# Designing a minibinder against cysteine dioxygenase

The target, cysteine dioxygenase type I from Actinomycetes: MSITFTHRRGIRPVTGLAALARRYAENLSIAPHFNAESRWYARIGGDSTHEAWLLTWLPGQATDLHDHGGSAGAFLVGGGVLTEQVVRRGATLVDTAFVEGQVRSFGRRHVHRIVNSGTAPAISLHVYAPALREMTRYRVDDGGLRVAAVETAGVDW

The starting binder, 69 residues long: MIRLLSEEFDPATKRLKEVYRDVDDGVIYILYTDEYGNVTLKIRDGNYLEHIEIDDDEDLEELLRFLRQ

Backbone model:
Amino acid sequence: MSITFTHRRGIRPVTGLAALARRYAENLSIAPHFNAESRWYARIGGDSTHEAWLLTWLPGQATDLHDHGGSAGAFLVGGGVLTEQVVRRGATLVDTAFVEGQVRSFGRRHVHRIVNSGTAPAISLHVYAPALREMTRYRVDDGGLRVAAVETAGVDW
Amino acid sequence: MIRLLSEEFDPATKRLKEVYRDVDDGVIYILYTDEYGNVTLKIRDGNYLEHIEIDDDEDLEELLRFLRQ
């Protein structure tokens, strides 16, 4: 399912995934936890079309550079600041900071890394459609992106 | 109805910036295209802000159809 734009009278147009992320955030029933050893994450919902996760990030905690196995997605920052690095055409990594209340939506081929580059803890909520089945991790070297690993739902997370 | 308000090239970032406004509800769409064809959209409605990375041609075609009704 690609990103879909909607336009509704009297209600701001958003991608469906951004709206979904905000709905999960509004109905969140668990408290976030922070883990000094690694990012903390918990699955908070989903169905046959999507899944949702709550994540926390102490300063310095990060993902690897990765894709989403053909799923589109969105993440909403619920607290703190997160930096997203995106692999762009032209062989550059582009950094964008997201603060509380901001959401990033992305399509099926998005490759990014997320890191808490700040000094305070951060919280984010992530949705994927369809639910994540596979993620490829990448490394960047002189030749561009190289596959470092392929991870599978139910095996690697 | 969505109208194009402005189109500017920013030489510092080497990006084309297109600003659209929906005249019915005032929502602002800001489309950035860089020299390599990377496309980013920002949607602003009051305090709401969404950043959208457009990373395939089908999504871009749908976006342009939406903006250029």

The site spans a target helix carrying T15, A18 and R22, a strand running through V103 to F106, and arginine-rich stretches including R12, R88, R89 and R108. All structures and binding effects here are computed, not measured. Each mutant of the binder is built on and compared with the baseline, the best design so far.

## The fifth strand and its surroundings

The starting binder has no reliable placement on the target, so its residues have no assignable contacts. Would you expect N38D in its fourth strand and E50Q in its fifth to help it engage?

No, they are predicted to hinder engagement. The pair moves a negative charge between strands, but the pose stays uncertain and offers no explanation.

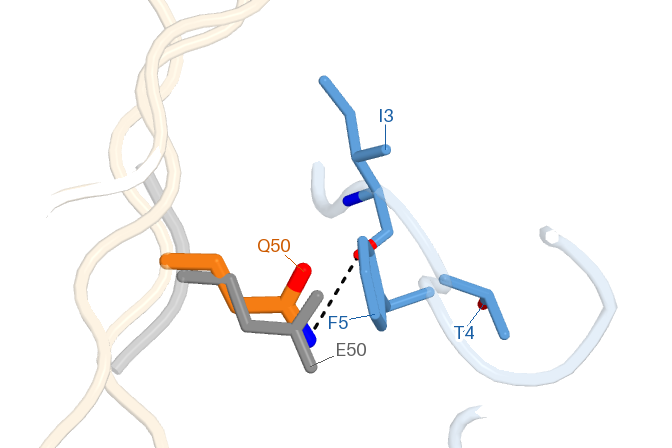
E50Q near target I3, T4 and F5, with the old binder laid onto the new pose, the old side chain gray, the new one orange and target residues blue. The close-ups each come from a single predicted structure, whose polar contacts are dashed; the text follows the consensus of the predictions, so the two can differ.

Evaluate Y48S, which removes a ring from the fifth strand, with D55E, which lengthens an acid in the following loop: better binder, worse binder, or equivalent?

Worse, by prediction. There is still no dependable pose to show why.

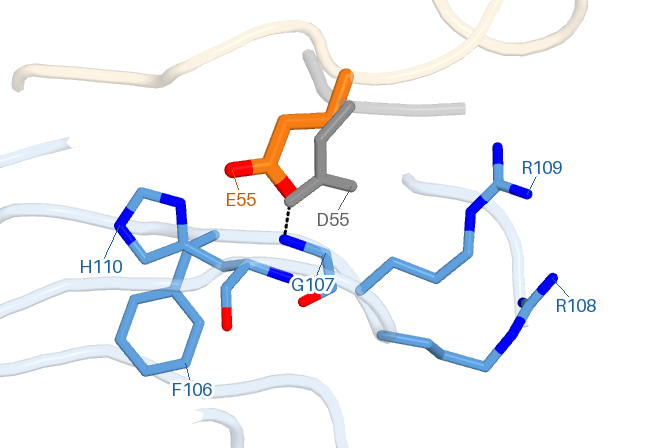
D55E with target F106 through H110.

Would E50D and H51E, which shorten one acid in the fifth strand and add another, disrupt binding?

Yes, modelled binding suffers. Acids might seem suited to so many arginines, but this pair leaves the placement unresolved.

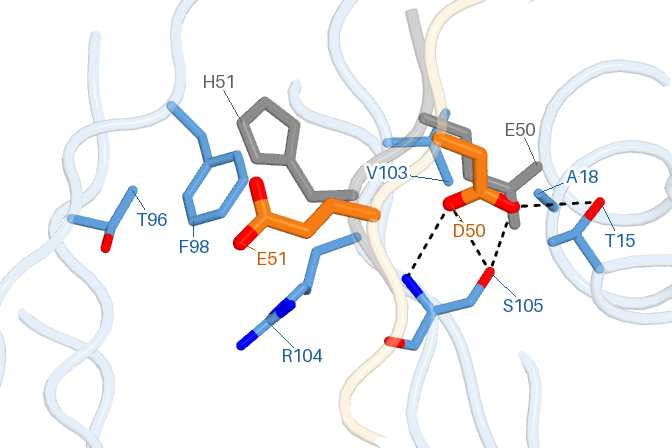
H51E and E50D with target T15, A18, F98 and V103 through S105.

Do D56Q in the loop and D59F in the binder's helix bring about stronger binding than the baseline's?

No, predicted binding weakens. Losing acids may be costly against a basic site, though no trustworthy contacts confirm this.

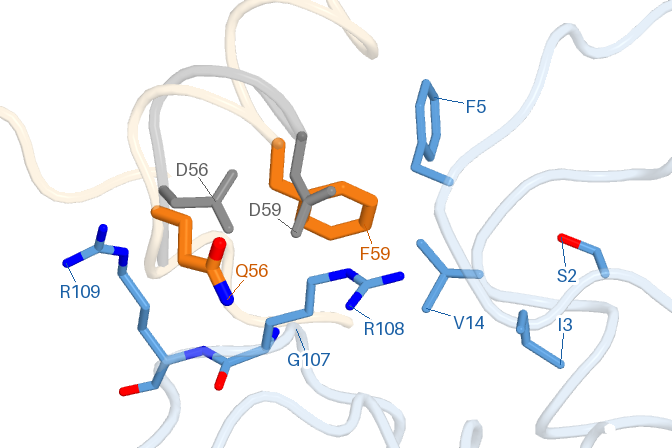
D59F and D56Q with target F5, V14 and G107 through R109.

Y48N and I52V shrink two side chains in the fifth strand. True or false: this mutant binds less well than the baseline?

False; it is predicted to bind better, and a credible pose emerges. N48 rests against target R22 and V52 against target T15. Smaller side chains may let the strand settle beside the target helix, though Y48S brought no gain in its own pairing. Neither mutation can take sole credit, and both enter the baseline.

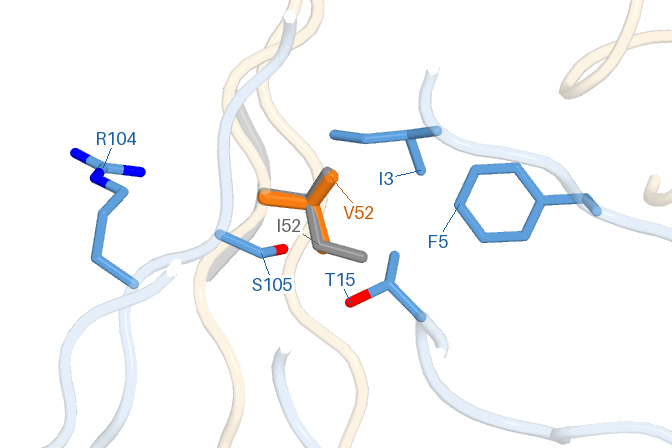
I52V with target I3, F5, T15, R104 and S105.

## The central strand and its flanking contacts

Binder Y36, in a loop, lies against target R89 and G90. Binder E50 hydrogen-bonds to target T15 and S105 and touches T15, A18 and V103. Would you expect Y36T with E50D to help engagement?

No, the prediction is much worse, and the pose becomes unreliable. Threonine offers less surface than tyrosine, and aspartate may fall short of glutamate's partners. Either could be responsible.

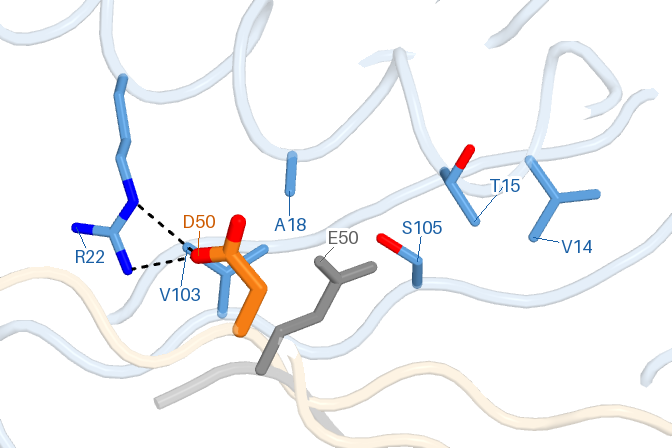
E50D with target T15, A18, V103 and S105.

Binder E62, in the helix, touches target T4 and F5 and hydrogen-bonds to the F5 backbone. Evaluate E62H with E50S, another change at the central glutamate: better, worse, or equivalent?

Far worse in the model, with no settled placement. Serine can hydrogen-bond but probably lacks the reach, while histidine removes a helix acid.

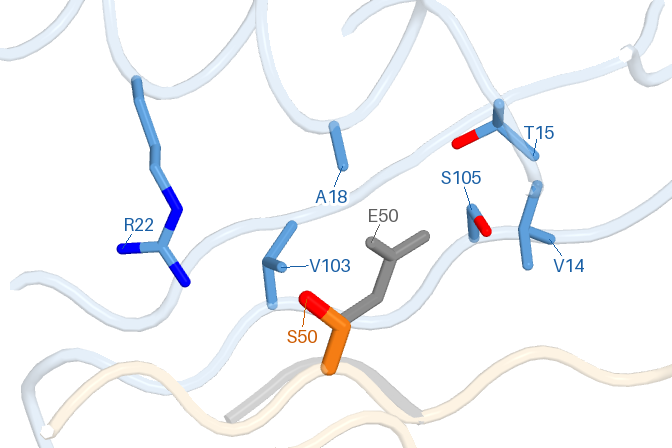
E50S with target T15, A18, V103 and S105.

Binder N38 sits against target R88 and R89, hydrogen-bonding to the R89 backbone, and binder L63 in the helix touches target F5. Would N38L and L63A disrupt binding?

Yes, predicted binding drops sharply and the pose is no longer clear. Leucine cannot make the amide's hydrogen bond, and alanine gives up hydrophobic surface, so both may contribute.

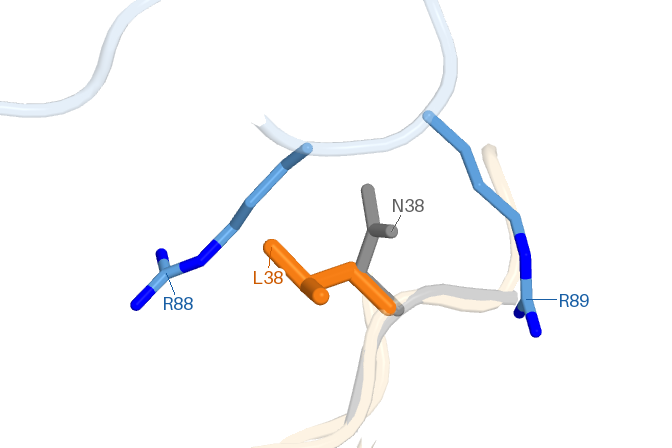
N38L with target R88 and R89, the mutant laid onto the earlier design's pose.

Binder E53 forms salt bridges with target R88 and R104, touches R104 and H110, and pairs its backbone with S105. Binder L63 still meets target F5. Do E53D and L63V bring about stronger binding?

Yes, stronger binding is predicted, and both carry forward. D53 loses the R104 salt bridge but keeps the other contacts and adds a hydrogen bond to target H110. V63 still touches target F5. The new bond may help, but its effect cannot be separated from the valine's.

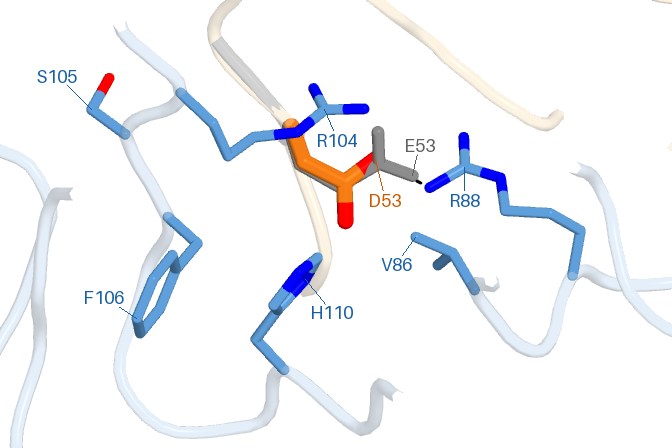
E53D with target R88, R104, S105 and H110.

Binder I43, in the fourth strand, only grazes target T15, while binder D53 engages target R88 and H110. True or false: with I43Q and D53E, the design binds less well than the baseline?

True; it is predicted to bind far less well, and its placement is doubtful. Because E53 was compatible with a clear pose earlier, suspicion falls on Q43. Isoleucine may support the binder's own fold more than its light contact suggests.

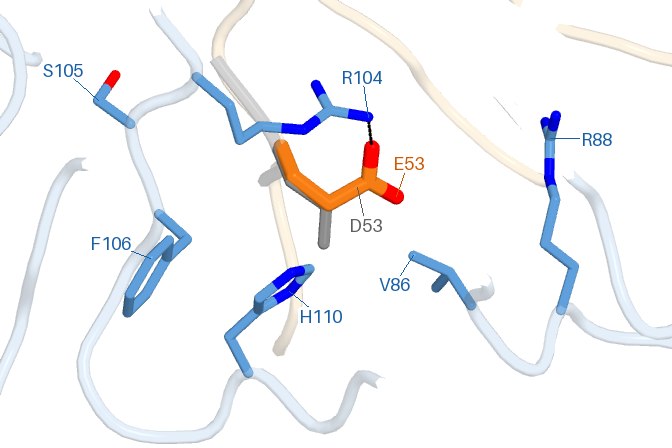
D53E with target R88, R104, S105 and H110.

Binder E50 now touches target T15 and A18 and hydrogen-bonds to S105, while binder E62 merely brushes target T4 and F5. Would you expect E50L with E62D to help?

No, they should greatly hinder modelled engagement, leaving no convincing pose. Leucine supplies bulk without a hydrogen-bond acceptor. Position 50 may need both length and polarity, although D62 clouds that inference.

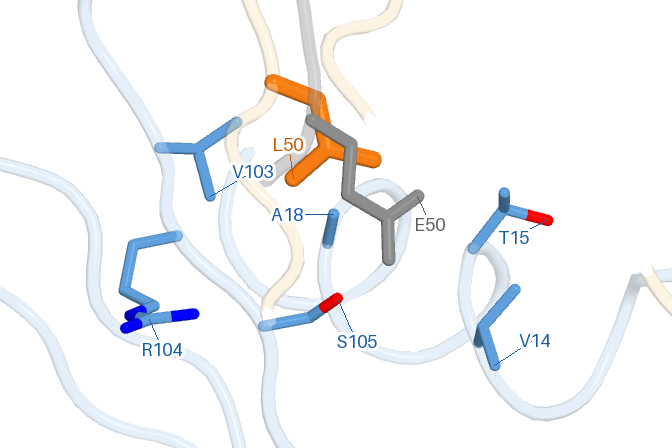
E50L with target T15, A18, V103 and S105.

## The paired strands and the binder's helix

Binder L49 makes a backbone hydrogen bond with target V103, and binder F66 in the helix leans on target F5. Evaluate L49Y with F66I: better, worse, or equivalent?

Much worse, computationally, with the placement now uncertain. Tyrosine could keep the backbone bond in principle, but its ring may crowd the paired strands. Losing the helix's aromatic contact is another possible cause.

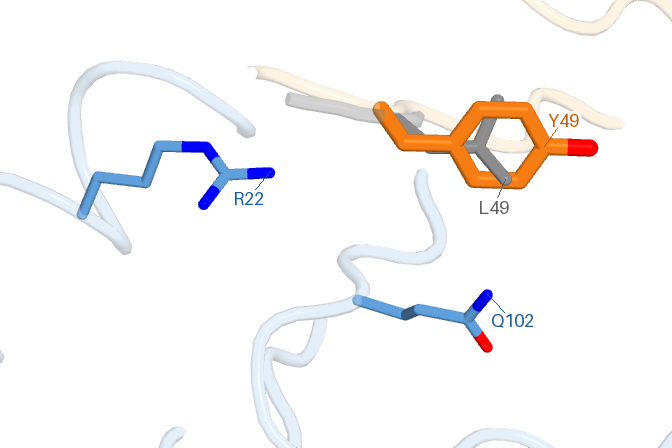
L49Y with target R22 and Q102.

Binder R3, in the first strand, has no lasting target contact. Binder H51 touches target F98 and pairs its backbone with V103 and S105. Would R3K and H51F disrupt binding?

No, they enhance predicted binding and join the baseline. F51 keeps those contacts, adds packing against target Q102 and gains a backbone hydrogen bond to R104, although binder E50 stops touching target T15. K3 stays clear of the target, making phenylalanine the likelier contributor: its nonpolar ring should suit target F98.

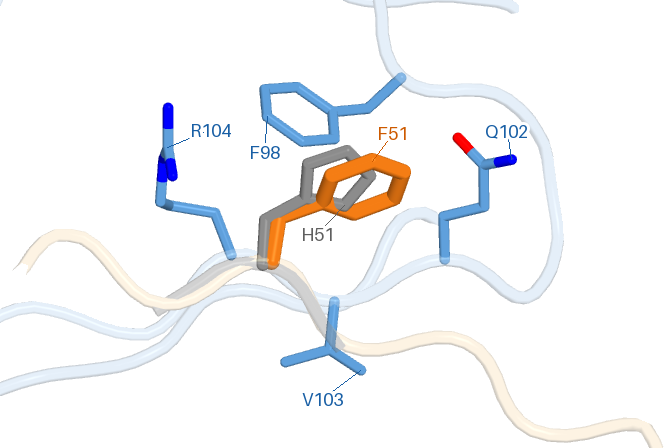
H51F with target F98, Q102, V103 and R104.

Binder D45, in the fourth strand, has no consistent partner, and binder E62 now lies against target R12. Do D45Y and E62D bring about stronger binding?

No, computed binding weakens greatly. Y45 skims target R22, and D62 touches target T6 instead of R12. Binder E50 and F51 gain packing on target V103 and R104, respectively, but backbone hydrogen bonds vanish from binder L49 to target R22 and V103, and from binder F51 to target R104. The mutations appear to loosen the strand pairing.

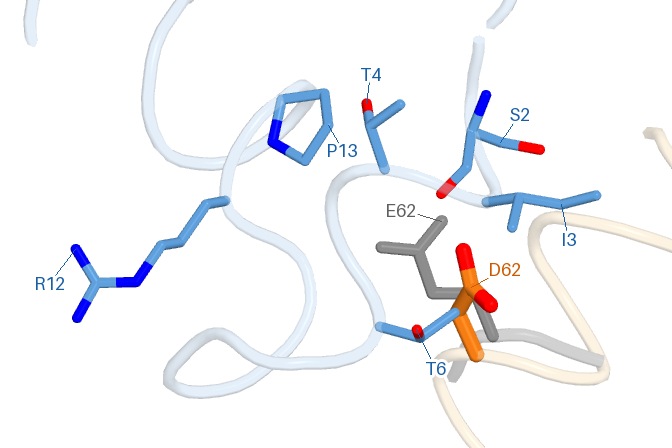
E62D with target T4, T6, R12 and P13.

Binder F51 rests on target F98 and Q102, and binder E62 on target R12. True or false: F51I with E62K binds less well than the baseline?

True, and the predicted loss is large. I51 keeps target F98 and the strand pairing but loses Q102 and the R104 bond, while K62 has no steady partner. Binder D53 trades its hydrogen bond to target H110 for a salt bridge to R104, binder F66 gains target P13, and binder D55 loses its bond to target G107. Isoleucine probably covers less surface than the ring, and lysine may be repelled by target R12.

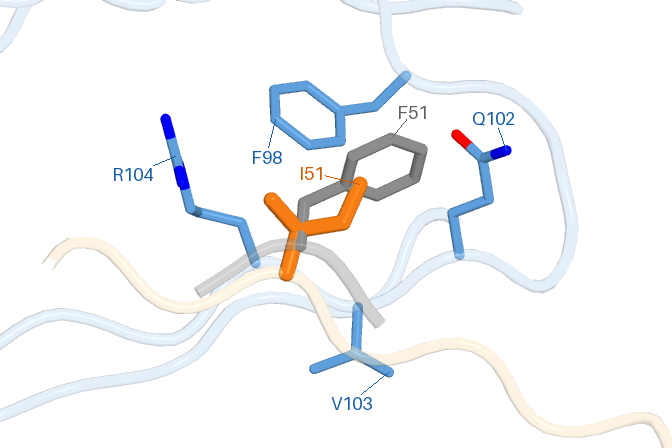
F51I with target F98, Q102, V103 and R104.

## Around the target's R88 and R89

Binder Y36 still covers target R89 and G90, and binder I43 lightly meets target T15. Would you expect Y36T with I43S to help engagement?

No, predicted engagement falls steeply and no firm pose remains. Both positions have now been changed in two unfavorable mutants, suggesting that their bulk matters, though neither is tested alone.

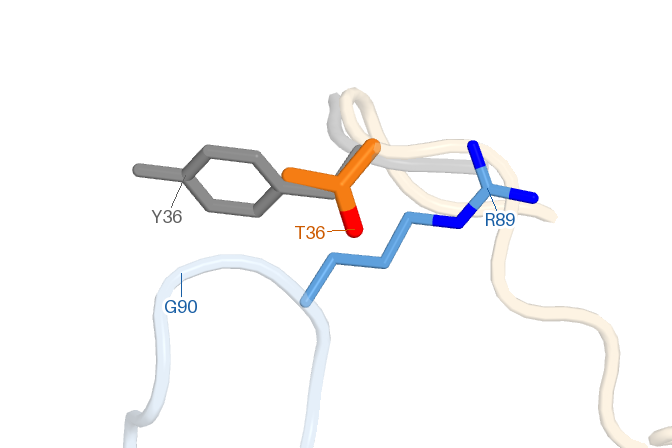
Y36T with target R89 and G90.

Binder E35, in a loop, has no regular contact. Binder D53 forms a salt bridge with target R88 and hydrogen-bonds to H110. Evaluate E35K with D53E: better, worse, or equivalent?

Better, by prediction, and both are kept. E53 bridges to target R88 and R104, retains the S105 backbone pairing, and packs on F106 and H110 without the H110 hydrogen bond. K35 finds no steady partner, and binder R15 comes near the like-charged target R88. Glutamate's reach may help here, but each acid has appeared in an improved mutant, so neither is clearly superior.

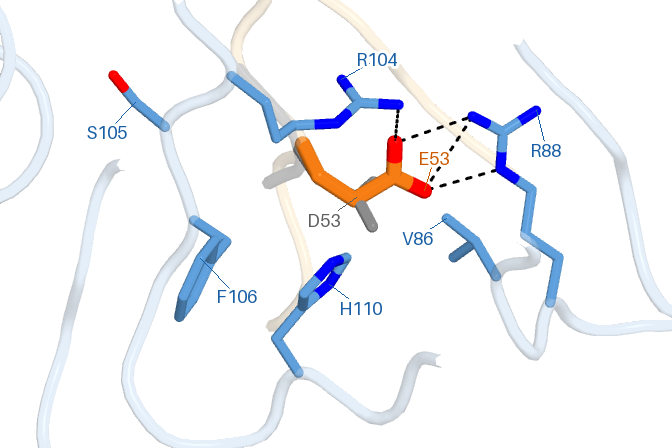
D53E with target R88, R104, F106 and H110.

## What this target wants from a binder

The best design is this last mutant, with a confident modelled interface and far better predicted binding than the start. It carries R3K, E35K, Y48N, H51F, I52V and L63V, with E53 restored.

Its sequence: MIKLLSEEFDPATKRLKEVYRDVDDGVIYILYTDKYGNVTLKIRDGNNLEFVEIDDDEDLEEVLRFLRQ

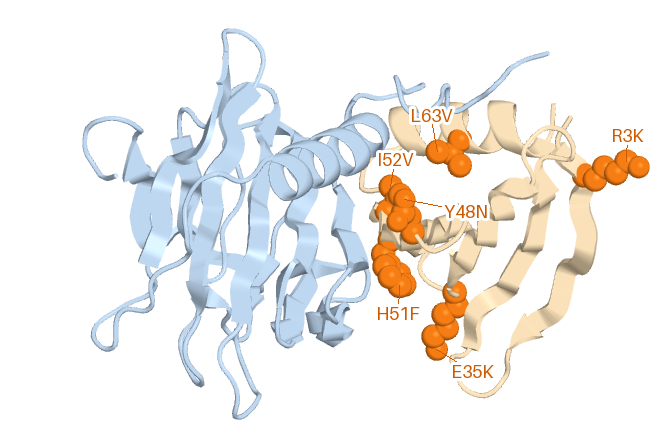
The final complex, with the target pale blue, the binder pale orange and side chains that differ from the start as orange spheres.

The predictions favor a binder strand, positions 49 to 53, paired with target V103 to S105. Along it they favor leucine at 49, glutamate at 50 to reach target S105, phenylalanine at 51 against target F98 and Q102, and an acid at 53 for target R88. Compact N48 and V52 suit the target helix.

On the flanks, they favor binder Y36 and N38 at target R89, a hydrophobic residue at 43, and binder E62 and F66 near target I11 and R12. Well-placed acids complete the final model: binder D25 and D45 pair with target R8, binder D59 with target R12, binder D57 with target R89, and binder D56 and E58 with target R108.

They disfavor replacing E50 or E62, making 43 polar, trimming Y36, removing N38's amide, or putting tyrosine at 45 or 49. Since every mutant changes two residues, these preferences remain inferences about individual positions.